The site we faced posed a mixed chemical problem. On this target, an ABM domain-containing protein, helices and strands placed greasy side chains right beside acids, amides and lysines, so a binder had to cover hydrocarbon without stranding polar groups.

The target sequence: MISITAIIKSKQENIEQVRNMVHHLVTETRKEDACIRYDLHTAENVFIIWEEWKDQAGLDIHNNQSYLQDFITKSETLTASPIQVYKTIQSL

The starting nanobody: QVQLQESGGGSVQPGGSLTLSCAASGYTVSRYPTGWFRQAPGKENEGVAAIGGPSGITTYADSVKGRFTISRDNAKDTVYLRMNSLKPEDTAIYYCASIQLRYGEGELRKYWGQGTQVTVSS

In silico complex, binder last:
């Protein structure tokens, strides 16, 4: 199992567009067989996703999905800072 | 190994045009995003435009919409930035980058070119 936290900070003027893009991303990602968890939390212009994946092979399939590549492309002019992505382990 | 080489920079008067080229190797521009970024003296790096994915979706910063056009030649793995109606504030080092989702240091991994200088002087 692979645990990931992604943090997407939208520019203030782009919040609704980024929200819609993130909702689409969550919807499509949850359809993938290897996706165990894809939970979205929001705070104003910040979108935080906690992800769990069965294995690296499943995550590699996800990382090559066209809807993810489209999301990454569009976000490059919509976000206030680079998207942060952490591979994590449970501490407690 | 991802490698990117920018070309086409130079000096131009306000209102002029330039086209930047980004020759890519180690990935395919038809499948993965490529973006143009710029850094003016004393300013942070900013995203200018990006193109990517199988759909060829594009995005532009508000400051360049209607003046700049990003395009790609998938057969040559080359991405272009056509810049029209250039202004002094467009003066910067322009970089192309491959934008790939890689885990490691806590952000999306970008593979950067060396940069090309664009100078718009009155």
């Amino acid at each position: 199992m692979i645990s990931i936290t992604a943090i997407i900070k939208s520019k203030q003027e782009n919040i609704e567009q980024v929200r819609n893009m993130v909702h689409h991303l969550v919807t499509e990602t949850r359809k993938e067989d290897a996706c165990i968890r894809y939970d979205l939390h929001t705070a104003e212009n910040v979108f935080i996703i906690w992800e769990e994946w069965k294995d690296q092979a499943g995550l590699d399939i996800h990382n090559n999905q066209s809807y993810l590549q489209d999301f990454i492309t569009k976000s490059e002019t919509l976000t206030a800072s680079p998207i942060q992505v952490y591979k994590t382990i449970q501490s407690l | 190994q991802v490698q990117l080489q920018e070309s086409g920079g130079g000096s131009v008067q306000p209102g002029g045009s330039l086209t930047l080229s980004c020759a890519a190797s180690g990935y395919t521009v038809s499948r993965y995003p490529t973006g143009w970024f710029r850094q003016a003296p004393g300013k942070e790096n900013e995203g200018v435009a990006a193109i990517g994915g199988p759909s060829g979706i594009t995005t532009y910063a508000d400051s360049v919409k209607g003046r700049f056009t990003i395009s790609r030649d998938n057969a040559k793995d080359t991405v272009y930035l056509r810049m029209n109606s250039l202004k002094p504030e467009d003066t910067a080092i322009y970089y192309c980058a491959s934008i790939q989702l890689r885990y490691g240091e806590g952000e999306l991994r970008k593979y950067w070119g060396q940069g090309t200088q664009v100078t718009v002087s009155s």

Every structure and binding effect here came from computation, not experiment. Numbering runs sequentially along each chain, not by antibody convention. A script chose the mutations, each time altering the best design so far, the parent sequence. Mutated positions always belong to the nanobody.

## Step 1: S55N and L101N

Applied to the parent sequence, S55N with L101N was predicted to strongly disfavor binding. In CDR2, S55 had hydrogen-bonded to target D70, while L101 in CDR3 lay against target N63, L68 and V85. The variant had no reliable pose, but asparagine plausibly suited that largely greasy patch poorly.

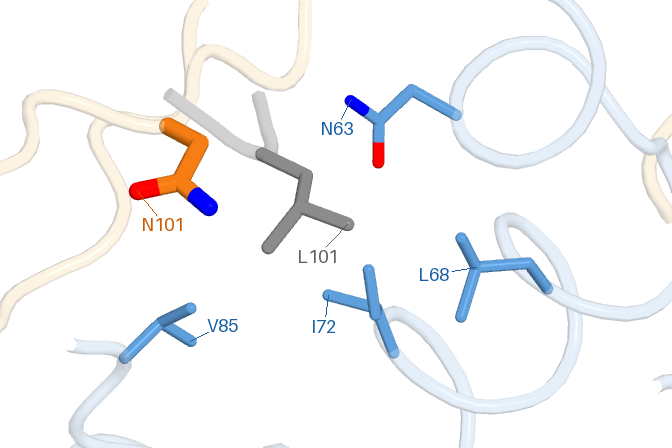
L101N near target N63, L68, I72 and V85, with the old side chain gray, the new orange and target residues blue. Each close-up shows one of several predicted models, with close polar atoms joined by dashes; some don't hold up in repeat predictions, and the text doesn't count them.

## Step 2: P33Y and Y103W

In the P33Y, Y103W mutant, predicted binding was greatly diminished. P33 in CDR1 had grazed target Q69, I72 and T73. Y103 in CDR3 had covered target I4, L59 and V85 and hydrogen-bonded to N63. No dependable complex emerged, perhaps because both replacements needed more room.

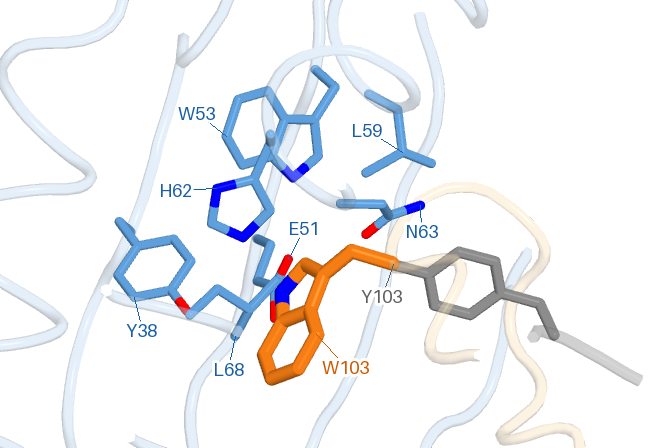
Y103W overlaid on the parent pose, near target L59, N63 and L68.

## Step 3: T59N and G106N

For T59N with G106N, the computed call was weaker binding. T59 in CDR2 had touched target K74 and hydrogen-bonded to T77, and G106 in CDR3 had paired backbones with target V85. Asparagine might have disturbed either fit, but the pose was too uncertain to tell.

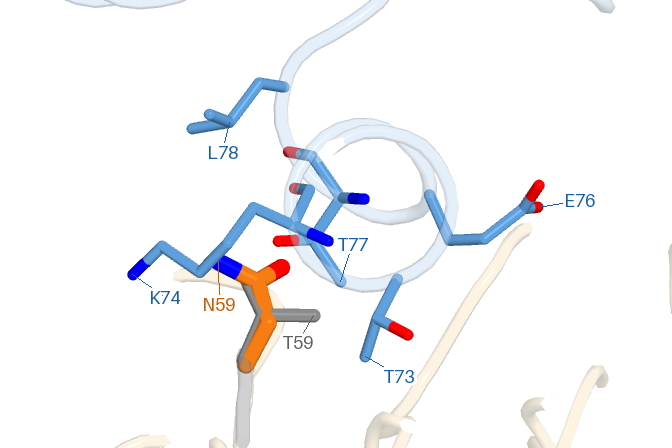
T59N overlaid on the parent pose, near target K74 and T77.

## Step 4: P54S and I57R

Versus the parent sequence, P54S with I57R was expected to bind worse. In CDR2, P54 had made no consistent contact, whereas I57 rested on target D70, T73 and K74. The variant could not be placed confidently, though arginine would presumably have met repulsion from K74 alongside attraction to D70.

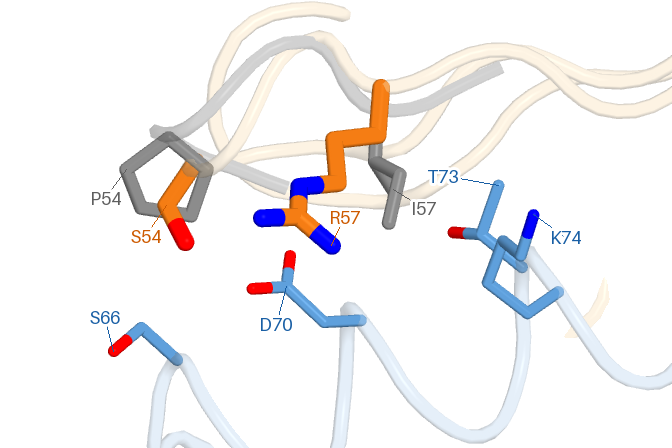
I57R and P54S overlaid on the parent pose, near target D70, T73 and K74.

## Step 5: R31Y and I99V

For the R31Y, I99V variant, predicted affinity declined. R31 in CDR1 had brushed target N64 and Q69, and I99 in CDR3 had leaned on target I72 and E76. Valine, one carbon smaller, may have loosened that packing, although no trustworthy pose showed it.

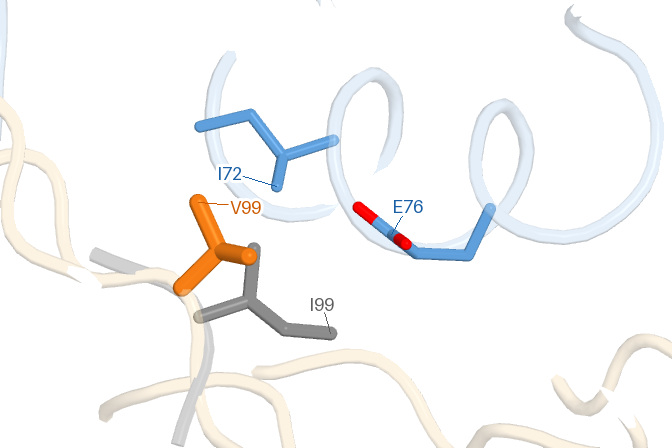
I99V overlaid on the parent pose, near target I72 and E76.

## Step 6: G52F and E107I

Applied together, G52F and E107I heavily disfavored binding in the model. G52 in CDR2 had only skimmed target T73, as E107 in CDR3 had I83 and V85. The pose went unresolved, and a ring replacing glycine may have crowded the target helix.

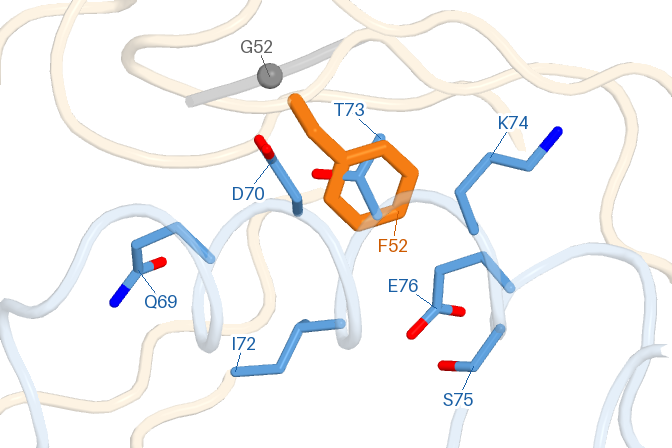
G52F overlaid on the parent pose, near target Q69, I72 and T73.

## Step 7: P33K and K110T

The P33K, K110T mutant showed sharply diminished predicted binding, with no reliable pose. K110 in CDR3 had formed a salt bridge with target E76, which threonine could not reproduce. A long, charged lysine may also have fitted badly where P33 approached target I72 and T73.

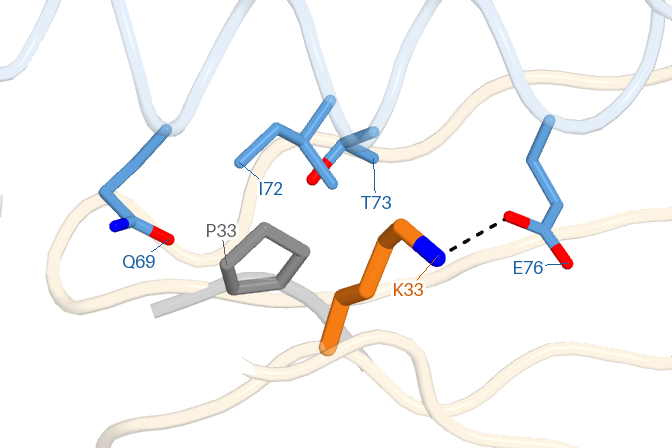
P33K near target Q69, I72, T73 and E76.

## Step 8: I99K and G106L

With I99K and G106L, binding was computed to weaken. One mutation put a charge where isoleucine had met target I72, and the other added bulk at the backbone pairing with target V85. Without a credible pose, their effects remained unclear.

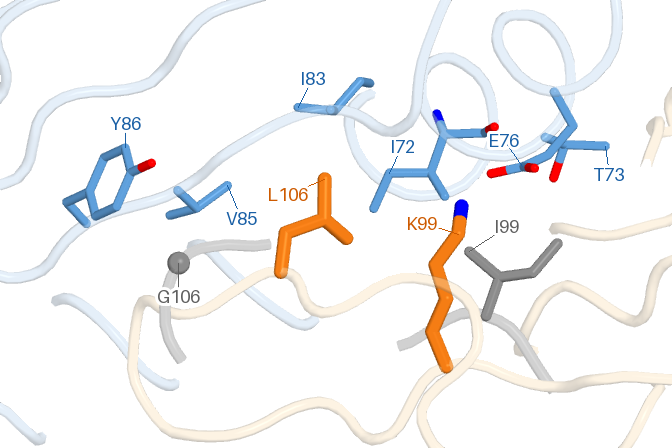
G106L and I99K overlaid on the parent pose, near target I72, E76 and V85.

## Step 9: P33T and G106Y

Versus the parent sequence, P33T with G106Y was predicted to bind better, and both were carried forward. Where proline had scarcely touched, T33 packed against and hydrogen-bonded to target T73. Y106 exchanged glycine's backbone bond for contacts with target I4, L59 and K87, whose hydrocarbon portions plausibly suited a broad ring.

The pose shifted too. Nanobody Y103 left target I4, L59 and V85, while R31 gained a hydrogen bond to target N64, and T59 one to the target's K74 backbone.

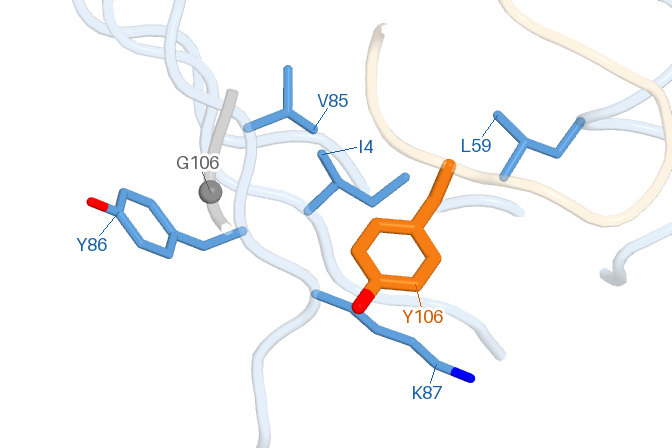
G106Y near target I4, L59 and K87, with the old binder overlaid on the new pose.

## Step 10: R31K and Y106G

For the R31K, Y106G variant, predicted affinity fell steeply. K31 kept the hydrogen bond to target N64. In a shifted pose, G106 recovered its backbone bond to target V85, and nanobody Y103 returned to target I4, L59 and N63. Those contacts apparently could not replace the ring at 106, although R31K may have contributed.

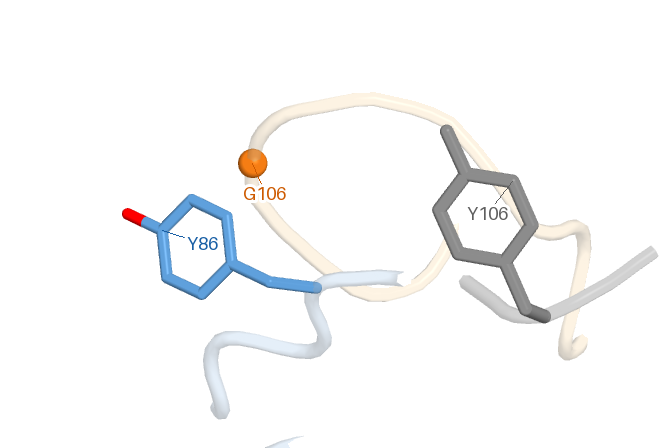
Y106G near target Y86, with the old binder overlaid on the new pose.

## Step 11: Y103H and Y106L

Applied to the parent sequence, Y103H with Y106L was expected to disfavor binding. H103 kept tyrosine's contact with target D60 and added a hydrogen bond. But L106 touched only target K87, losing I4 and L59, which suggested that reach mattered here beyond greasiness.

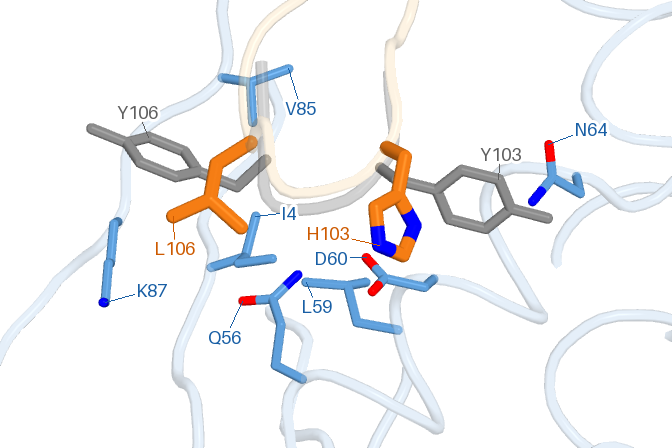
Y106L and Y103H near target I4, L59, D60 and K87.

## Step 12: R31F and K110T

In the R31F, K110T mutant, modelled binding was severely diminished, and the pose was different. F31 lost arginine's hydrogen bond to target N64, and T110 offered target E76 a hydrogen bond in place of a salt bridge. Either loss could have mattered.

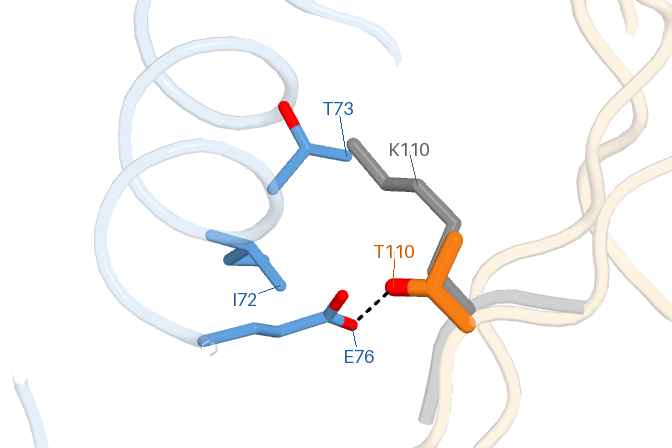
K110T near target I72, T73 and E76, with the old binder overlaid on the new pose.

## Step 13: Y32H and S55K

For Y32H with S55K, the prediction was weaker binding. In CDR1, H32 lost tyrosine's light touch on target Q69. K55 lost serine's hydrogen bond to target D70 and, despite its opposite charge, formed no lasting replacement. A new contact between nanobody Y103 and target N63 apparently did not compensate.

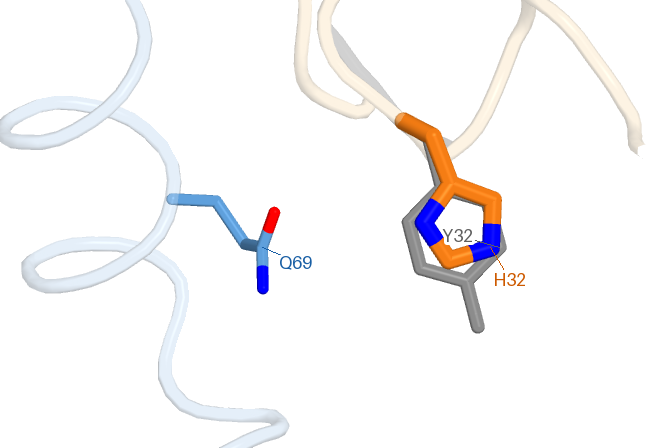
Y32H near target Q69.

## Step 14: Y103A and L108I

Versus the parent sequence, Y103A with L108I was computed to bind better, and this became the new parent. Alanine still touched target D60, and I108 in CDR3 met target I72 and I83 just as leucine had. These contacts did not explain the gain, though the ring at 103 now seemed dispensable.

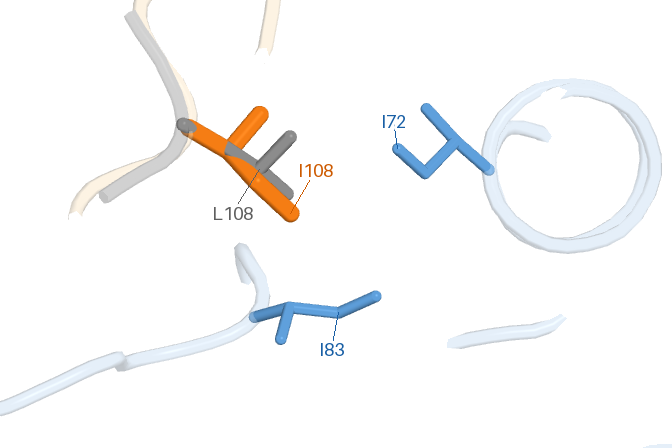
L108I near target I72 and I83.

## Step 15: T33P and Y106G

For the T33P, Y106G variant, expected affinity dropped sharply, and no confident pose remained. The reversal removed the hydroxyl that bonded to target T73. It also removed a tyrosine that by then covered target I2, I4, L59 and K87 and hydrogen-bonded to Q56 and K87. This supported the pair without separating their contributions.

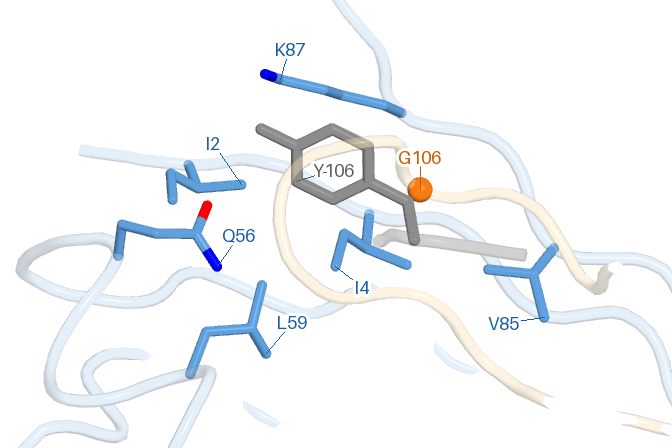
Y106G near target I2, I4, Q56, L59 and K87.

## Step 16: R102P and K110Y

Applied to the parent sequence, R102P with K110Y was predicted to favor binding, and both were kept. In CDR3, P102 gave up only a glancing contact with target N63. Y110 traded the salt bridge for a hydrogen bond to target E76 and packing against E76 and P82.

Elsewhere, nanobody L101 gained contact with target L68, the E105 backbone bonded to target Q56, and A103 left target D60. The ring's added coverage may have helped, as might proline stiffening the loop.

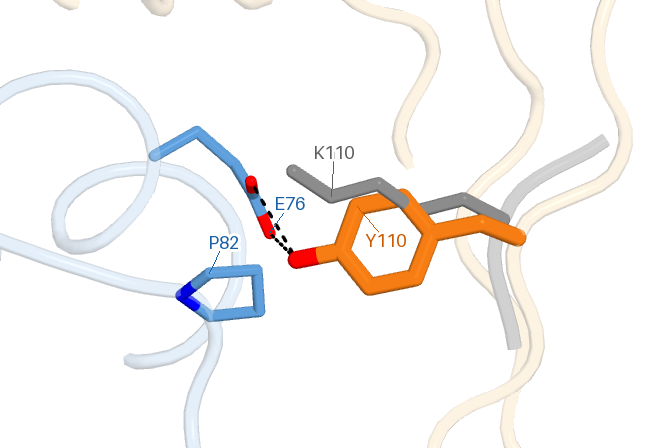
K110Y near target E76 and P82.

## Step 17: G104V and Y110D

In the G104V, Y110D mutant, predicted binding was greatly diminished, and the pose changed. V104 in CDR3 lost glycine's backbone hydrogen bond to target D60. D110 touched target I72 and hydrogen-bonded to Q69 and T73, but placed a negative charge near E76, a likely source of repulsion.

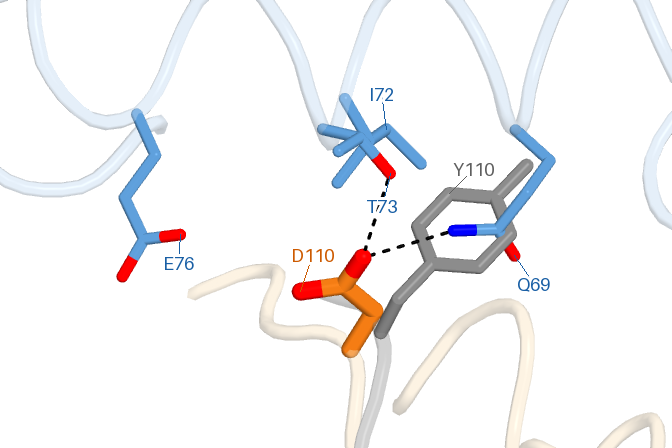
Y110D near target Q69, T73 and E76, with the old binder overlaid on the new pose.

## What this target wanted

The best design came from step 16 and carried P33T, R102P, Y103A, G106Y, L108I and K110Y. It was predicted to bind far better than the start, with a confidently modelled interface.

The final sequence: QVQLQESGGGSVQPGGSLTLSCAASGYTVSRYTTGWFRQAPGKENEGVAAIGGPSGITTYADSVKGRFTISRDNAKDTVYLRMNSLKPEDTAIYYCASIQLPAGEYEIRYYWGQGTQVTVSS

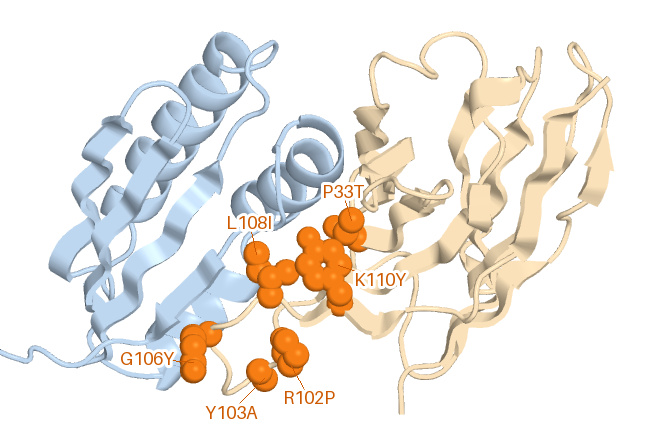
The final complex, with the target pale blue, the binder pale orange and side chains changed from the start as orange spheres.

Because mutations came in pairs, each preference remained an inference. The predictions favored tyrosine at nanobody position 106, finally lying on target I4, Y86 and K87, and a small hydroxyl side chain at 33 facing target T73. At 110 they favored a ring that could both cover and hydrogen-bond to target E76.

Aliphatic nanobody residues supplied further packing: I57 against the helix around target T73, I99 against E76, L101 against L68 and I72, and I108 against I72 and I83. Nanobody T59 bonded to target T77, and the G104 backbone to target D60.

The predictions argued against polar or charged replacements at 57, 99 and 101, bulk at 33 or 52, shrinking Y106, and an acid facing target E76.